The target was the Activator of Hsp90 ATPase homologue 1/2-like C-terminal domain-containing protein from Dyadobacter.

Target sequence: MARKLVQKSISINASAERIWRVITEAQYNVVWLAALGRRKIAQTDWQEGSKAVFVDDAQTGLITRIRVARPFEKIRMQNVGMITNGVEDYESDDAKESREFFEQYLLTPEDGSVRMRVEVTVEDDFCNEVSACWANALEVIKELAESQAPDGMC

Starting minibinder, 63 residues: MEYYRLKIFVTELDDGSYNLNFIFLRIDGGTRTLVAPGPANGVKNLEEFEEALREFLEEVERR

Here is the predicted structure of the unmutated complex.
């Protein structure tokens, strides 16, 4: 099965620390994950070496391992399995095939702003759809990051 | 001078339903404050859209 790499980026007028909070804090990530479709909830502590599980309302989705986590700079996740109705699967042919896929977020300073780049491996048939979804998700992340948190949050 | 802006981001799902992101901002002087982000997932038709928007605005009023 052919694989493609989706690469999208956006310039965000906010600190890398603010963007990192938008990526990792549930109050923010439930919003931009909705732009990606089936990923509604991220279950992880966002630490290097930890599991990160991305599920829909049916507890169905993707299991990843965080291979790199450099705060305010980089997150790289390798797919390691899938979860279906709350049941984790690491050993099926589909789960083993998923291990060839990764997802990476990069934050790079640019003269007063920060560029967020997303790199995602996908099956060739889904490249255009995933690219469009990530373009939309990046716009949502930008809006959240460039806004101050509501009064009384945190 | 203070005013508000509502942005709605829409993603179509493979079953023909939609995920909505309501992003409600208060703008004061150049400061942008997020009043409430609020996803509504799996919206199937106009009636469900109207309901999601109403629930979102009621939640905004409670804050």
């Amino acid at each position: 099965m052919a694989r493609k790499l989706v690469q999208k980026s956006i310039s965000i007028n906010a600190s890398a620390e603010r963007i990192w909070r938008v990526i990792t804090e549930a109050q923010y990530n439930v919003v931009w994950l909705a732009a990606l479709g089936r990923r509604k909830i991220a279950q992880t502590d966002w630490q290097e070496g930890s599991k990160a599980v991305f599920v829909d309302d049916a507890q169905t989705g993707l299991i990843t391992r965080i291979r790199v986590a450099r705060p305010f700079e980089k997150i790289r996740m390798q797919n390691v399995g899938m979860i279906t109705n709350g049941v984790e699967d690491y050993e099926s042919d589909d789960a083993k095939e998923s291990r060839e896929f990764f997802e990476q977020y990069l934050l790079t300073p640019e003269d007063g702003s920060v560029r967020m780049r997303v790199e995602v491996t996908v099956e060739d048939d889904f490249c255009n759809e995933v690219s469009a979804c990530w373009a939309n998700a990046l716009e949502v992340i930008k809006e959240l990051a460039e806004s101050q948190a509501p009064d009384g949050m945190c | 001078m203070e005013y508000y802006r509502l942005k709605i981001f829409v993603t179509e799902l493979d079953d023909g339903s939609y995920n909505l992101n309501f992003i409600f901002l208060r703008i004061d002087g150049g400061t942008r404050t997020l009043v409430a982000p609020g996803p509504a997932n799996g919206v199937k038709n106009l009636e469900e859209f109207e309901e999601a928007l109403r629930e979102f605005l009621e939640e905004v009023e409670r804050r």

Every structure and binding effect described here was predicted by computation, not measured.

The first mutant carried K7Y, and its predicted binding was weakened relative to the parent sequence. Binder K7, on the first strand, had lain against target E143 and formed a salt bridge with it. The mutant could not be placed reliably on the target. Tyrosine has no positive charge, so losing that pairing was a likely cause.

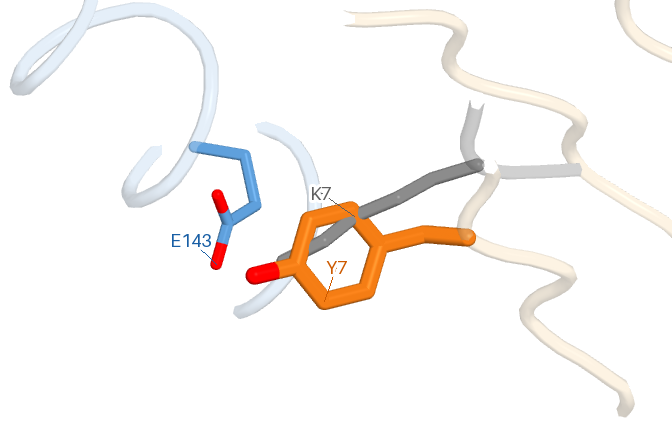
K7Y beside target E143, with the old side chain in gray, the new one in orange and the target's residues in blue. Each close-up shows one of several predicted models, with close polar atoms joined by dashes; some don't hold up in repeat predictions, and the text doesn't count them.

K7R with L34M: predicted binding deteriorated sharply. Besides the K7 salt bridge, this disturbed binder L34, on the third strand, which had rested against target L144 and P150 and hydrogen-bonded backbone to backbone with Q148. No dependable complex emerged. Both mutations kept the chemical class, suggesting that shape mattered at one or both sites.

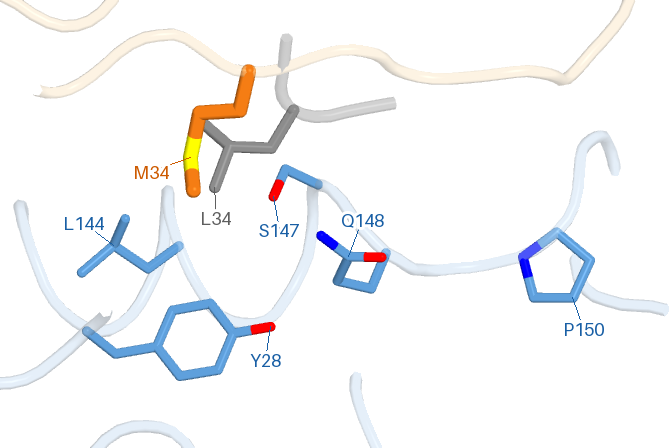
L34M with target Y28, L144, S147, Q148 and P150.

The R32L mutant was predicted to be a much weaker binder than the parent sequence. Binder R32, on the third strand, had formed salt bridges with target E143 and E146 and a backbone hydrogen bond with Q148. The mutant's position was uncertain. Leucine could in principle keep the backbone bond but could not pair with the glutamates, which pointed to a need for positive charge.

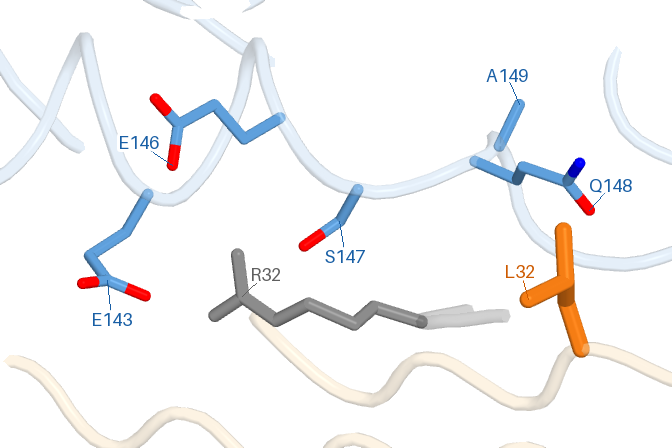
R32L laid onto the parent's pose, near target E143, E146, S147 and Q148.

The takeaway for F9Y with L34N was that computed binding deteriorated. Binder F9, on the first strand, had covered target E139, V140 and E143, while L34 had met L144 and P150. No reliable arrangement was found. Both mutations put polar groups where greasy side chains had been, and either might have been responsible.

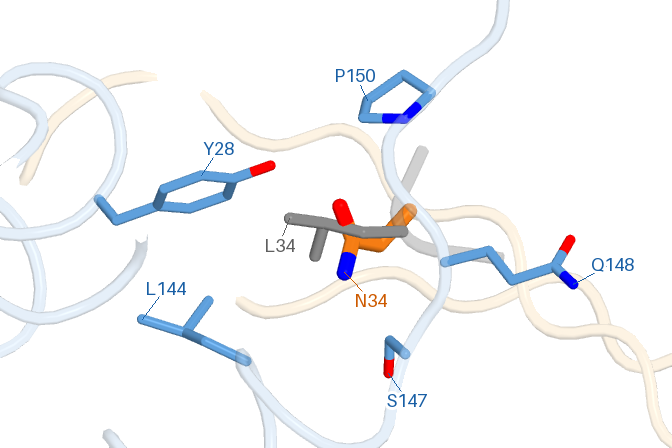
L34N laid onto the parent's pose, near target Y28, L144, Q148 and P150.

The bottom line on P37Q was that predicted binding was essentially unaffected. Binder P37, on the third strand, had only grazed target V31 and L144. Glutamine made fuller contact with both and hydrogen-bonded to the backbone of target Q27, but binder P39 lost its contact with V31. Gain and loss may have cancelled, and the mutation was not kept.

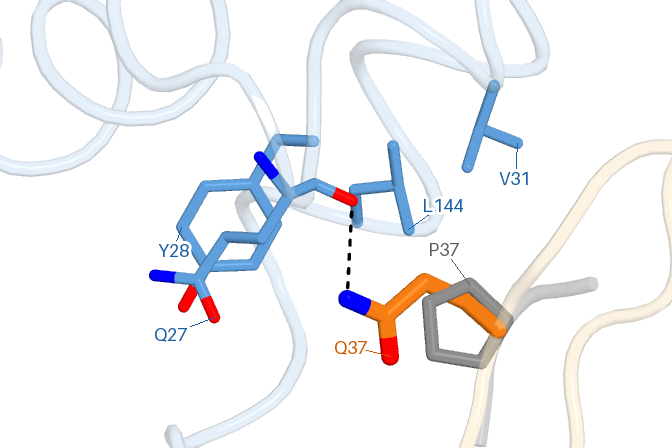
P37Q with target Q27, Y28, V31 and L144.

With V10T and R26Q in place, modelled binding was weaker than for the parent sequence. Binder V10, on the first strand, and R26, on the second, had only brushed target N136 and D151, respectively. The mutant had no trustworthy placement, and such faint contacts did not explain the loss.

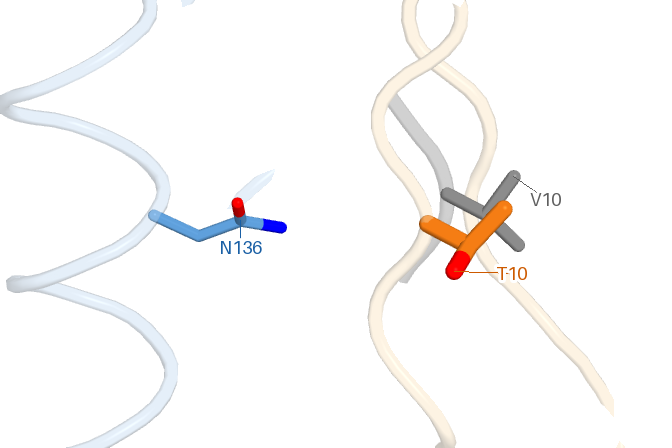
V10T beside target N136.

For I23R with N41Q, the prediction was greatly weakened binding. Binder I23, on the second strand, had sat against target E143, and N41, on the third, against K40. The complex could not be modelled with confidence. Arginine might seem a good partner for E143, but the site also bordered target V140 and L144, where burying a charge could be costly. The effect of N41Q could not be separated out.

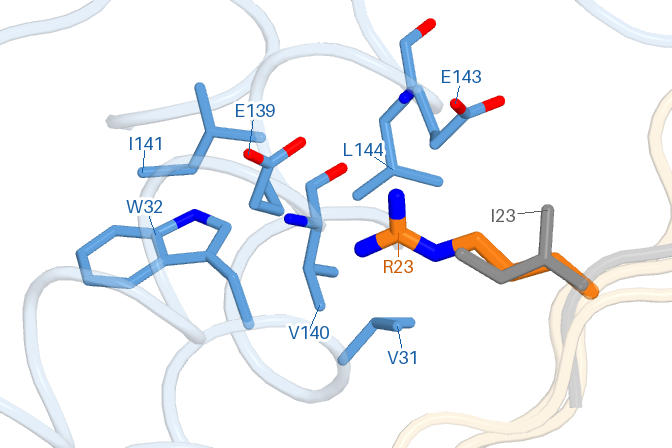
I23R laid onto the parent's pose, among target V31, W32, V140, E143 and L144.

T31F: predicted binding fell below that of the parent sequence. Binder T31, on the third strand, had touched target Q148, right beside the backbone bonds made by binder R32 and L34. The mutant found no convincing position. A bulky ring may have crowded that pairing of backbones.

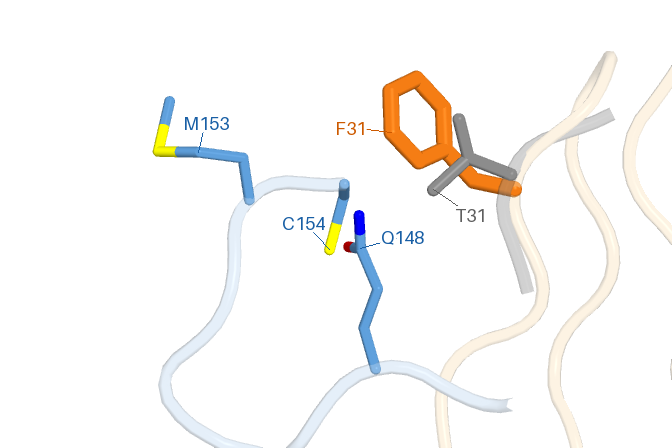
T31F with target Q148, M153 and C154.

The mutant combining D14E and R32L was computed to be a far weaker binder. Binder D14, in a loop, had formed a salt bridge with target R38, and R32 had paired with E143 and E146. No reliable complex was obtained. R32L alone had already caused a large loss, so this said little about D14E.

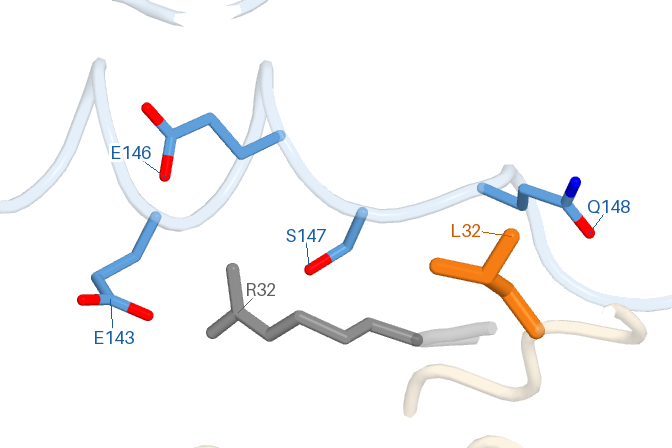
R32L laid onto the parent's pose, with target E143, E146, S147 and Q148.

For F9S with P39L, the takeaway was a drop in predicted binding. Binder F9 had spanned target E139, V140 and E143, and P39, on the third strand, had leaned on V31. The mutant's placement was doubtful. Serine was probably too small to cover the same surface, although replacing the rigid proline could also have contributed.

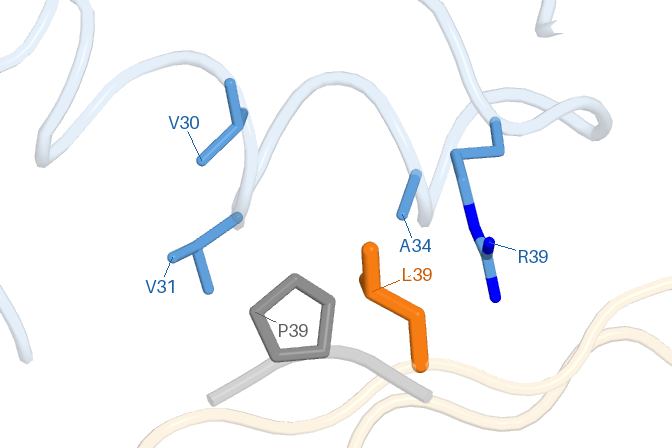
P39L with target V30, V31, A34 and R39.

R32K with P37A came down to greatly improved predicted binding. Binder K32 kept the salt bridge with target E143 and the backbone bond with Q148, gave up E146 and gained contact with S147. Binder A37 only skimmed target V31 and L144, as proline had, and binder L34 lost touch with P150. Lysine preserved the charge that leucine had removed, and alanine may have relaxed the strand, but the contacts did not explain so large a gain or assign it to either mutation. This mutant became the parent sequence.

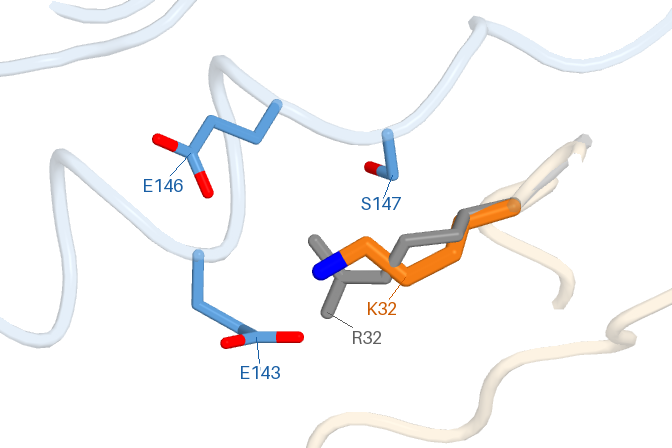
R32K with target E143, E146 and S147.

With N41Y added, binding was predicted to be much stronger than for the parent sequence. Binder N41 had contacted only target K40, whereas tyrosine reached both K40 and A34. An aromatic ring can lie along the hydrocarbon part of a lysine and cover a neighbouring alanine, which plausibly accounted for the gain. N41Y was carried forward.

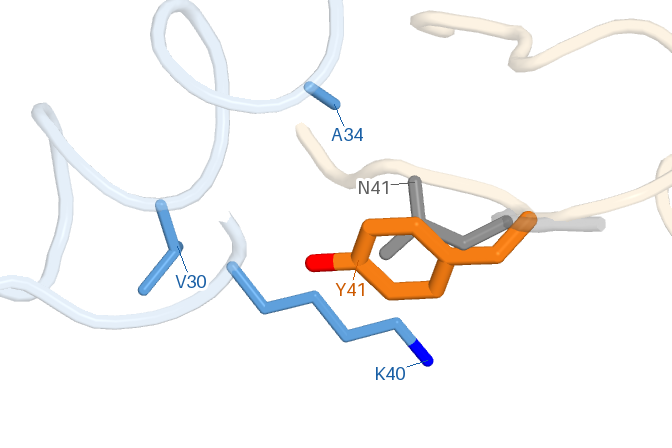
N41Y with target V30, A34 and K40.

For N21V with G38A, predicted binding was improved relative to the parent sequence. Binder N21, on the second strand, had touched target V31 and hydrogen-bonded to its backbone. Valine gave up that bond but contacted both V31 and V140. Binder A38, like the glycine before it, barely reached V31, and binder L34 lost a contact with target Y28. Valine suits both a strand and a greasy patch, making it the likelier contributor, though it was not tried alone. Both mutations joined the parent sequence.

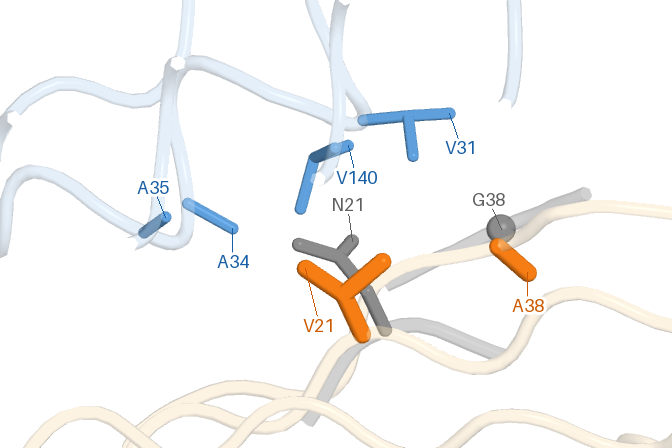
N21V and G38A with target V31, A34, A35 and V140.

D14E with N19G: computed binding deteriorated. Binder E14 lost the salt bridge that aspartate had made with target R38, and instead lay against F126, close to the like charge of E129. Binder N19, on the second strand, had hydrogen-bonded to the backbone of target A34 and G37, while glycine made no lasting contact. Binder I23 also lost contact with target L144. Either set of lost polar interactions could have explained the decline.

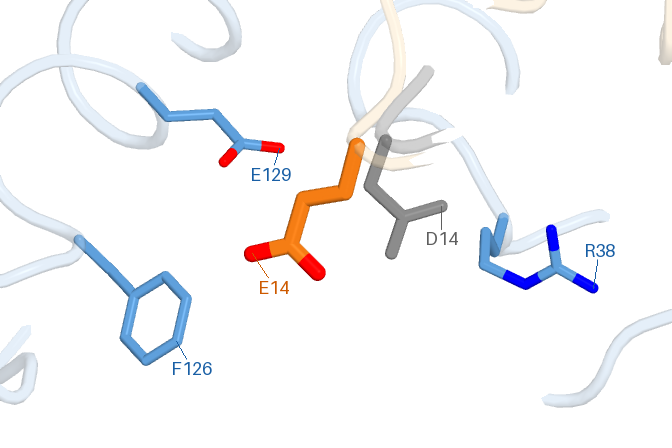
D14E with target R38, F126 and E129.

The F9M and A38F mutant was predicted to be a weaker binder than the parent sequence. Binder M9 kept target E139 and V140 but traded E143 for N136, and binder F38 made no consistent contact. Elsewhere, binder V21 lost target V31, and binder I23 exchanged L144 for V140. The nonpolar centre of the interface appeared to have shifted unfavorably, through either mutation or both.

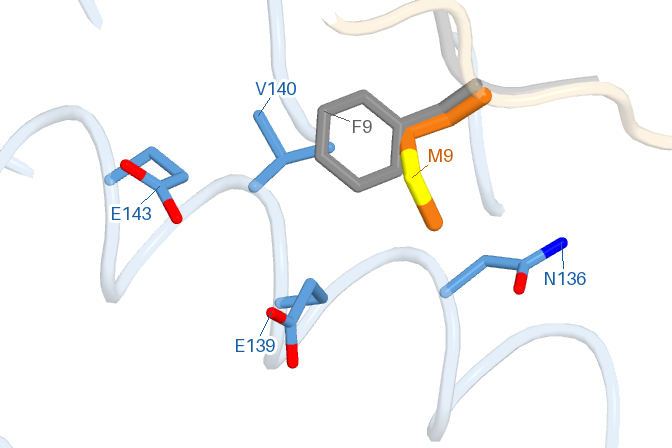
F9M with target N136, E139, V140 and E143.

The takeaway for M1H with E51R was that predicted binding held steady. Binder position 1, at the chain's start, and position 51, in the helix, had no persistent target contact before or after, which fitted the result. Neither mutation was kept.

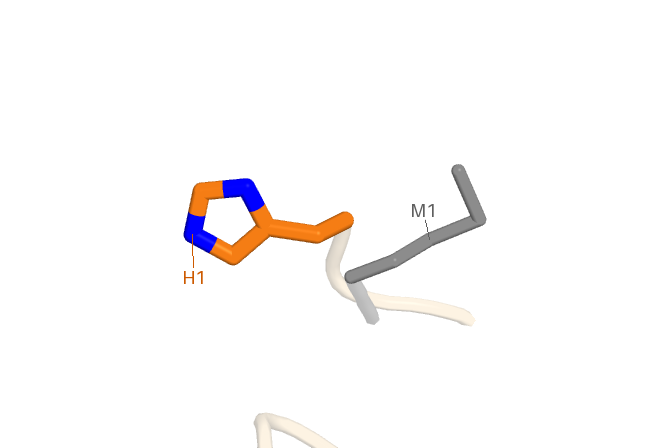
M1H, with no target residue close enough to be drawn.

The best design overall carried N21V, R32K, P37A, G38A and N41Y. It was predicted to bind far better than the starting design, with a confidently modelled interface.

Final sequence: MEYYRLKIFVTELDDGSYNLVFIFLRIDGGTKTLVAAAPAYGVKNLEEFEEALREFLEEVERR

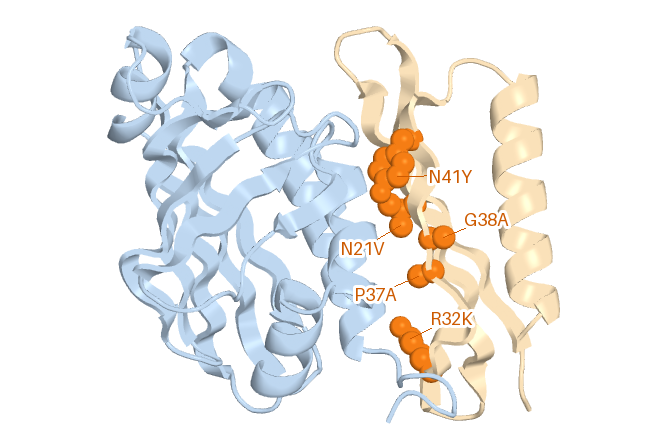
The whole final complex, with the target in pale blue, the binder in pale orange and side chains that differ from the start as orange spheres.

For this target, the predictions favored a three-stranded binder face with a nonpolar centre and matching charges at its edges. In the centre, binder F9, V21, I23 and L34 together covered target V31, V140, L144 and the hydrocarbon parts of E139 and E143. Small alanines at binder positions 37 and 38 were accepted, and an aromatic Y41 over target A34 and K40 gave the clearest predicted gain from a single mutation.

Near the target's acidic helix, the predictions favored lysines at binder positions 7 and 32, paired in the final model with E143 and E146, respectively. Binder K32 and L34 also bonded to the backbone of target Q148. On the other side, binder D14 and D15 paired with target R38, binder N19 hydrogen-bonded to the backbone of A34 and G37, and binder V10 and T11 bonded to N136, with T11 also holding A35.

The predictions argued most directly against removing the positive charge at binder position 7 or 32 and against a bulky ring at 31. More tentatively, since these mutations came in pairs, they disfavored replacing F9 or L34, placing a charge at 23, lengthening D14 or removing the side chain of N19.